The target was a STAS/SEC14 domain-containing protein from Chloroflexota, possibly a single domain of it. Its site was a mostly helical surface, where aromatic and aliphatic side chains lay between an acidic stretch and a lysine.

Target sequence: MKSRWVTHHGVPIFIADFSHRGSNVDEIAAECQAIRQELSGRPAHSVRSVSYVEGTLANEDIIHELLELVKVTNQYIEKRAVVGVSGYRRYLLYAFSKVVGELKFNVFDTLEEALDWLASPKGA

The starting binder was an antibody Fv: VH: QLQLQESGPGLVKPSETLTLTCTVSGGSIDEVFAFWVWIRQPPGKGLEWIGHIFDNGYTYYNPSLKSRVTVSVDTSKNQFSLKLNSVAATDTALYYCARRLFERDRSGIDIWGQGTLVTVSS VL: QSALTQPASVSGSPGQSITISCTGTSSDIGAYNYVSWYQQHPGKAPELMIYKVSKRPSGVSDRFSGSKSGNTASLTISGLQAEDEADYYCSSTDSDDRVVFGGGTKLTVL

All structures and binding effects here were predictions, and experiments might show otherwise. Numbering ran sequentially along each chain, not by an antibody scheme. Binder residues are marked VH or VL, and unmarked residues are the target's.

Round 1 made VH F54W/E103D. VH Phe54, in CDR-H2, had rested against target Tyr91 and Ala95, while VH Glu103, in CDR-H3, only grazed Glu60. The pair was computed to be unfavorable and was dropped. No reliable pose emerged, so neither the larger ring nor the shorter acid could be blamed.

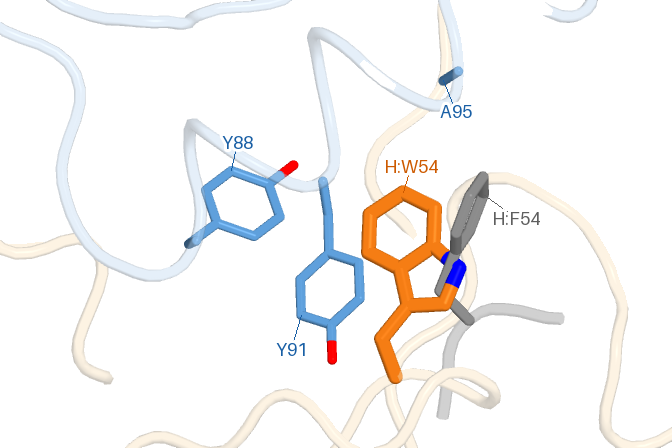
VH F54W is shown near Tyr88, Tyr91 and Ala95, with the old side chain gray, the new one orange and target residues blue. The close-ups each come from a single predicted structure, whose polar contacts are dashed; the discussion ignores those that don't recur across predictions.

Round 2 tried VL S95D in CDR-L3, where the serine had marginal contact with Arg89. It was computed to be neutral, and the starting design stayed. The aspartate also just brushed Arg89, apparently without forming a useful charge pair.

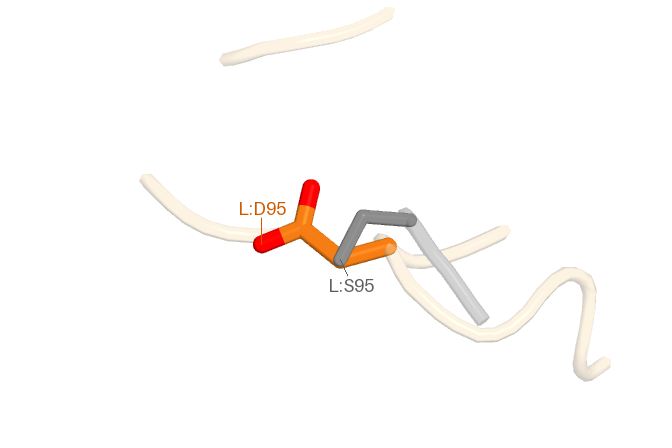
VL S95D is shown, with no target residue near enough to be drawn.

Round 3 introduced VH V32Y in CDR-H1, replacing a valine that lay against Lys98 and Val99. The mutation was computed to be unfavorable. The variant could not be placed with confidence, though one possibility was that the ring needed more room than this position offered.

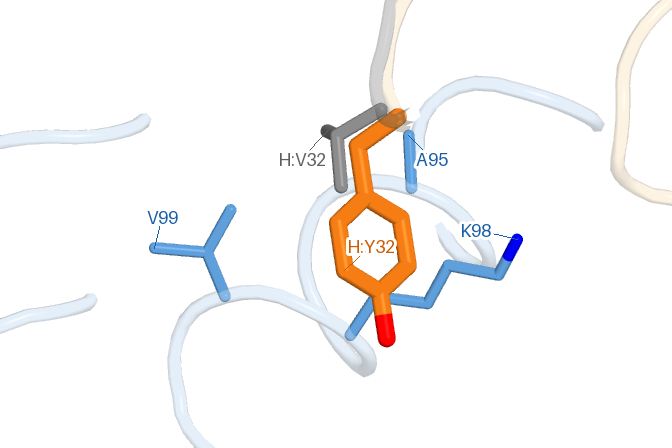
VH V32Y is laid onto the earlier design's pose beside target Ala95, Lys98 and Val99.

Round 4 made VL T93R, at a CDR-L3 threonine with no consistent target contact. This was computed to be strongly favorable and became the working design. The arginine formed a salt bridge with Glu60, and VH Phe102 moved off Tyr91 to meet Asn59, Glu60 and Ile63. VH Arg104 lost its contact with Asp61, and VL Tyr34 its hydrogen bond to the Ala58 backbone. The gain probably came from a long, positive side chain reaching an acid that threonine could not.

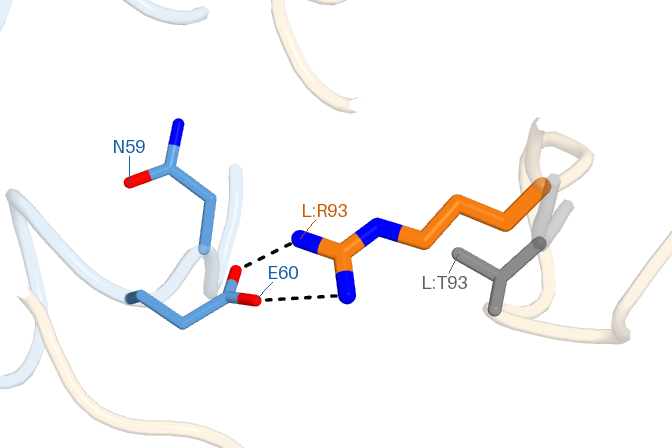
VL T93R is shown with target Asn59 and Glu60.

Round 5 combined VH D55W/VL S95I. VH Asp55, in CDR-H2, had made a salt bridge with Lys98, and VL Ser95 now skimmed Tyr88. The combination was computed to be neutral and was not kept. The tryptophan leaned on Lys98, which gained a salt bridge to VH Asp30, and VL Ile95 made a backbone hydrogen bond to Arg89. These gains may have been offset as VH Phe102 lost its packing against Ile63, and VL Asp97 against Tyr88.

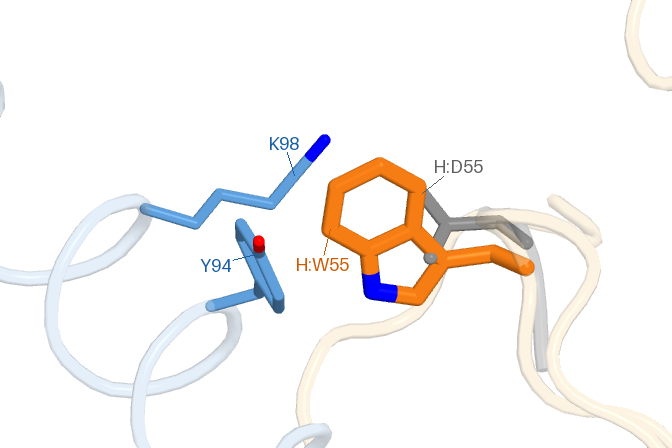
VH D55W is shown with target Tyr94 and Lys98.

In round 6, VH E103T replaced the glutamate that grazed Glu60. The effect was computed to be strongly unfavorable. Threonine touched Glu60 just as lightly, and VL Tyr34 lost a hydrogen bond to Asp61. The contacts hardly explained so large a penalty, and the glutamate may have mattered for the shape of CDR-H3.

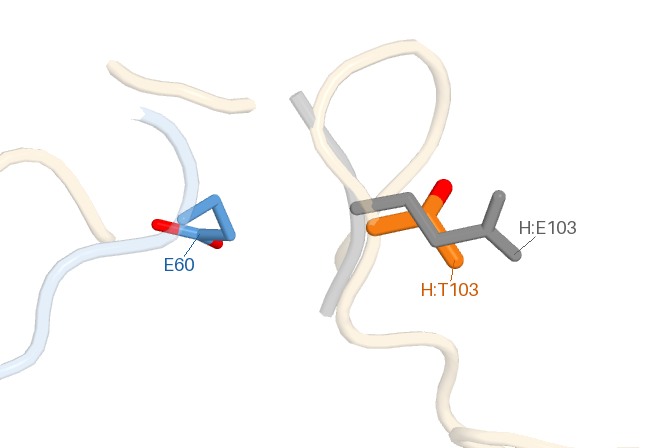
VH E103T is shown beside target Glu60.

Round 7 made VH N56G/Y60D in CDR-H2. VH Asn56 had contacted Tyr94, while VH Tyr60 lay against Tyr88 and Tyr91 and hydrogen-bonded to the Tyr88 backbone. Computed to be favorable, both mutations entered the working design. The glycine only brushed Tyr91 and Tyr94, and the aspartate had no lasting contact. However, VH Phe54 gained Leu92 and VH Tyr58 gained Tyr88, while VH Val32 lost Val99. Smaller residues may have let the neighboring rings settle closer, but neither mutation was tested alone.

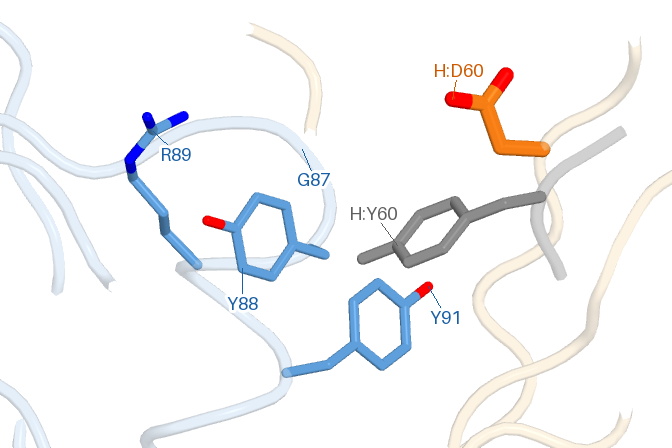
VH Y60D is shown with target Gly87, Tyr88, Arg89 and Tyr91.

Round 8 tested VH F102S, at a CDR-H3 ring nestled among Asn59, Glu60, Ile63, Tyr88 and Leu92. It was computed to be unfavorable. Serine retained only Glu60. VH Phe35 and VH Phe54 picked up Tyr88, but this apparently did not replace the nonpolar surface the ring had buried.

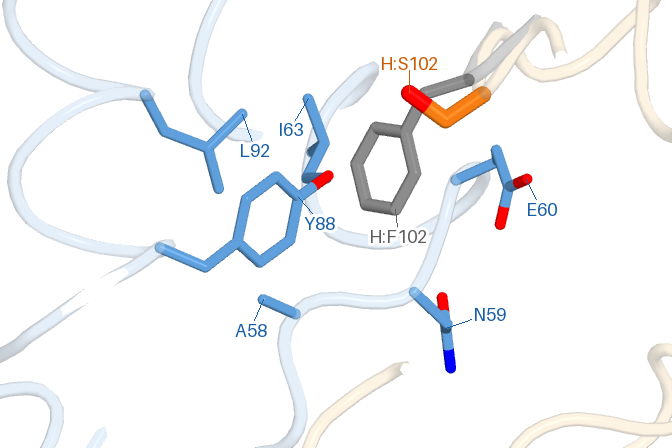
VH F102S is shown among target Asn59, Glu60, Ile63, Tyr88 and Leu92.

Round 9 made VH D30S in CDR-H1, where the aspartate was in slight contact with Lys98. The change was computed to be neutral and was set aside. Serine made no regular contact, suggesting that this peripheral charge had contributed little.

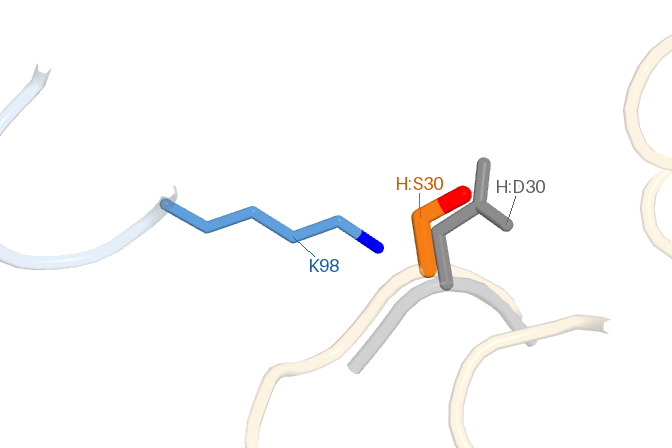
VH D30S is shown beside target Lys98.

Round 10 introduced VL R93P at the arginine paired with Glu60. This was computed to be strongly unfavorable, and no dependable pose was found. Proline could not supply the salt bridge and might also have distorted CDR-L3.

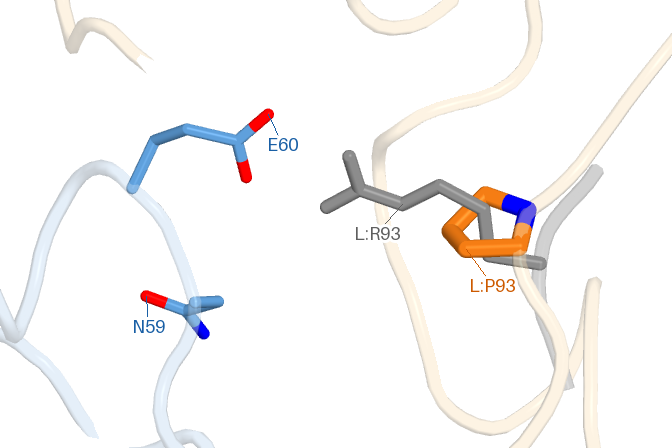
VL R93P is shown with target Asn59 and Glu60.

Round 11 made VH F33K/F102Y. VH Phe33, in CDR-H1, had covered Ile63, Leu67, Leu92, Ala95 and Phe96, and VH Phe102 still met Asn59, Glu60, Ile63, Tyr88 and Leu92. Together the mutations were computed to be strongly unfavorable. The lysine kept only Phe96, whereas the tyrosine preserved most of its position's packing and hydrogen-bonded to the Ala58 backbone. VH Val32 lost Ala95 and Lys98, and VH Ser107 lost its hydrogen bond to Glu60. A charge on the hydrophobic patch seemed the likelier cause, although the two effects were not separated.

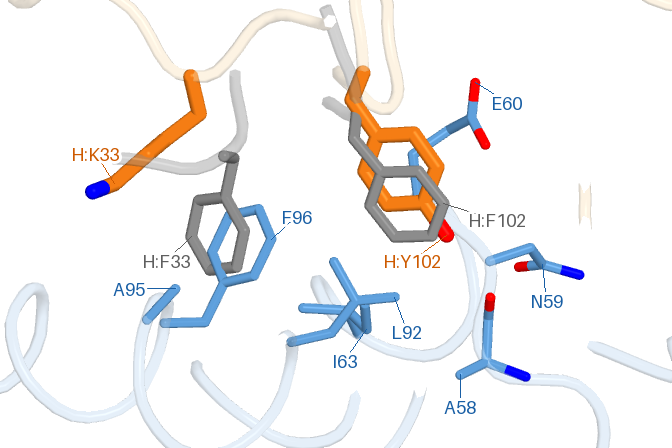
VH F33K/F102Y is shown with target residues including Ala58, Ile63, Leu92, Ala95 and Phe96.

Round 12 tried VH T59R, at a CDR-H2 position that did not steadily engage the target. It was computed to be neutral and was not retained. The arginine found no partner either, which probably explained the lack of effect.

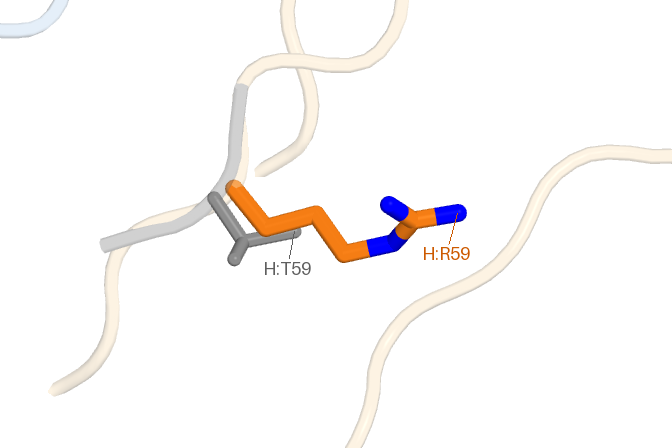
VH T59R is shown, with no target residue within drawing range.

Round 13 made VH D55W alone, replacing the aspartate that lay against Lys98 and formed a salt bridge with it. The mutation was computed to be favorable and joined the working design. The indole spanned Tyr94, Ala95 and Lys98. VH Val32 and VH Phe33 gained Val99 and VH Phe54 gained Ala95, although VH Phe102 lost Tyr88. Broad packing seemed to outweigh the charge pair. In round 5 the tryptophan had reached only Lys98, so the intervening CDR-H2 mutations may have helped it fit, though that round also carried VL S95I.

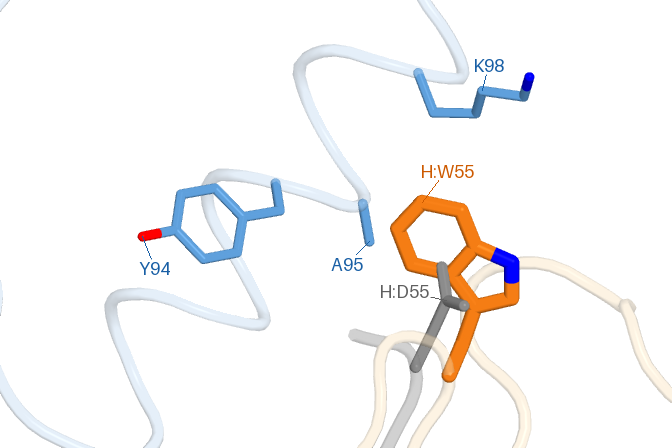
VH D55W is shown with target Tyr94, Ala95 and Lys98.

Round 14 combined VH G56F/VL Y34R. VH Gly56 had skimmed Tyr91, while VL Tyr34, in CDR-L1, hydrogen-bonded to Asn59 and Asp61 and lay over Asn59 and Glu60. The result was computed to be strongly unfavorable. The arginine exchanged those contacts for a hydrogen bond to Tyr88. The phenylalanine met Tyr91 and Tyr94, but VH Trp55 lost Tyr94 and Ala95, and VH Phe54 lost Leu92. Gains elsewhere, including a salt bridge from VH Asp30 to Lys98, did not compensate. Crowding in CDR-H2, loss of the tyrosine's network, or both could have been responsible.

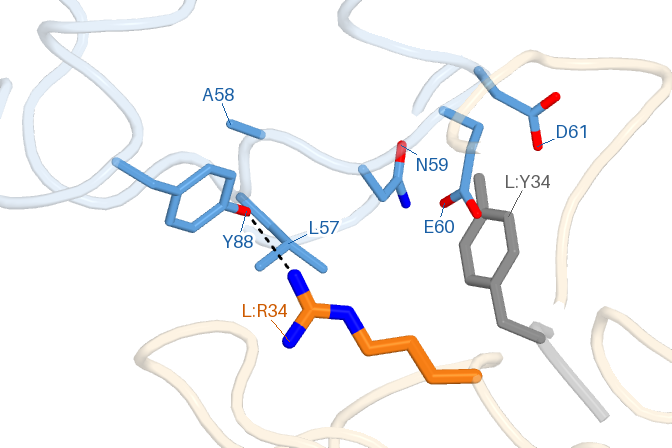
VL Y34R is shown with target Leu57 through Asp61 and Tyr88.

Round 15 tested VL S95I alone, at a serine that by then had no stable contact. It was computed to be neutral and was left out. Isoleucine did not engage the target either. VH Val32 and VH Phe33 lost Val99 and VH Phe54 lost Ala95, suggesting that those contacts mattered little.

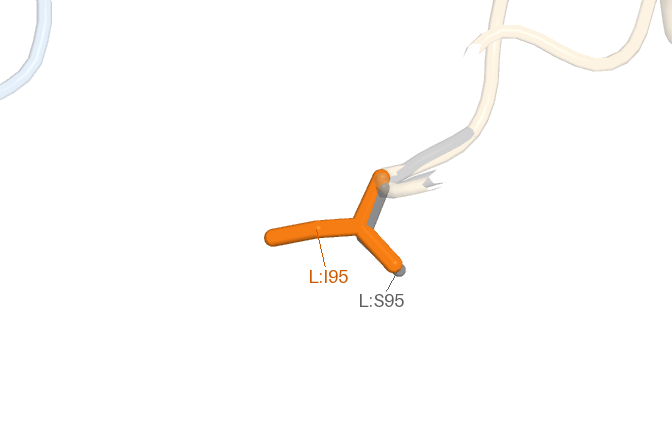
VL S95I is shown, with no target residue close enough to appear.

Round 16 made VH F54L/S107R. VH Phe54 had sat against Tyr88, Tyr91, Leu92 and Ala95, and VH Ser107, in CDR-H3, hydrogen-bonded to Glu60. The pair was computed to be strongly unfavorable. With no trustworthy pose, lost aromatic packing and an oversized arginine both remained possible explanations.

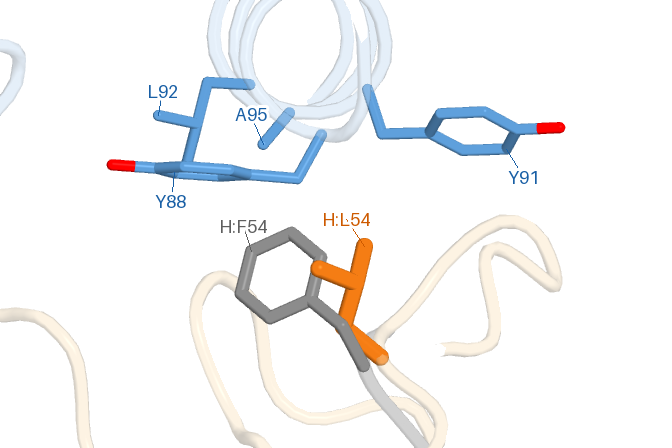
VH F54L is shown with target Tyr88, Tyr91, Leu92 and Ala95.

The best design overall was the working design from round 13, carrying VH D55W/N56G/Y60D and VL T93R. It was computed to be far more favorable than the start, with a confidently predicted interface.

Final sequence: VH: QLQLQESGPGLVKPSETLTLTCTVSGGSIDEVFAFWVWIRQPPGKGLEWIGHIFWGGYTDYNPSLKSRVTVSVDTSKNQFSLKLNSVAATDTALYYCARRLFERDRSGIDIWGQGTLVTVSS VL: QSALTQPASVSGSPGQSITISCTGTSSDIGAYNYVSWYQQHPGKAPELMIYKVSKRPSGVSDRFSGSKSGNTASLTISGLQAEDEADYYCSSRDSDDRVVFGGGTKLTVL

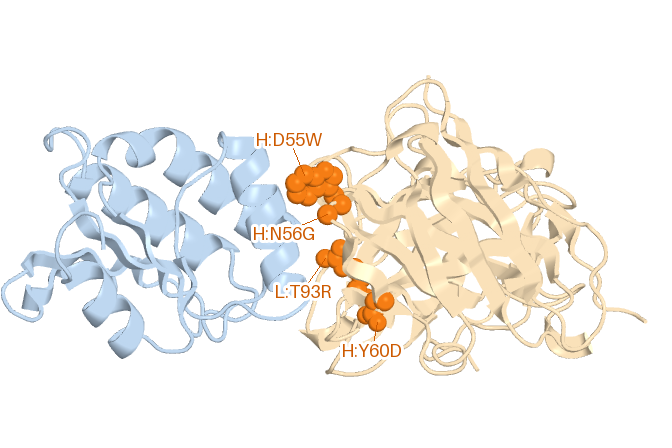
The final complex is shown with the target pale blue, the binder pale orange and side chains that differ from the start as orange spheres.

Overall, the predictions favored a binder that met the acidic stretch with well-placed positive charges and hydrogen bonds. Arginine at VL 93, paired with Glu60, gave the largest computed gain. Around it, VL Lys52 paired with Asp61, VL Tyr34 bonded to Asn59 and Asp61, VH Ser107 to Glu60, and VH Arg104 to His64. On the hydrophobic face, formed by Ile63 and the helix from Tyr88 to Val99, they favored phenylalanine at VH 33, 54 and 102, tryptophan at VH 55 and a compact valine at VH 32, supported by VH Phe35 and VH Tyr58. Glycine at VH 56 and aspartate at VH 60 were favored as a pair.

The predictions argued against proline at VL 93, tyrosine at VH 32, serine at VH 102 and replacing VH Glu103, despite its slight contact. Positive charge helped only in the right place: it did nothing at VH 59, and paired mutations that put it at VH 33, VH 107 or VL 34 were all computed to be strongly unfavorable.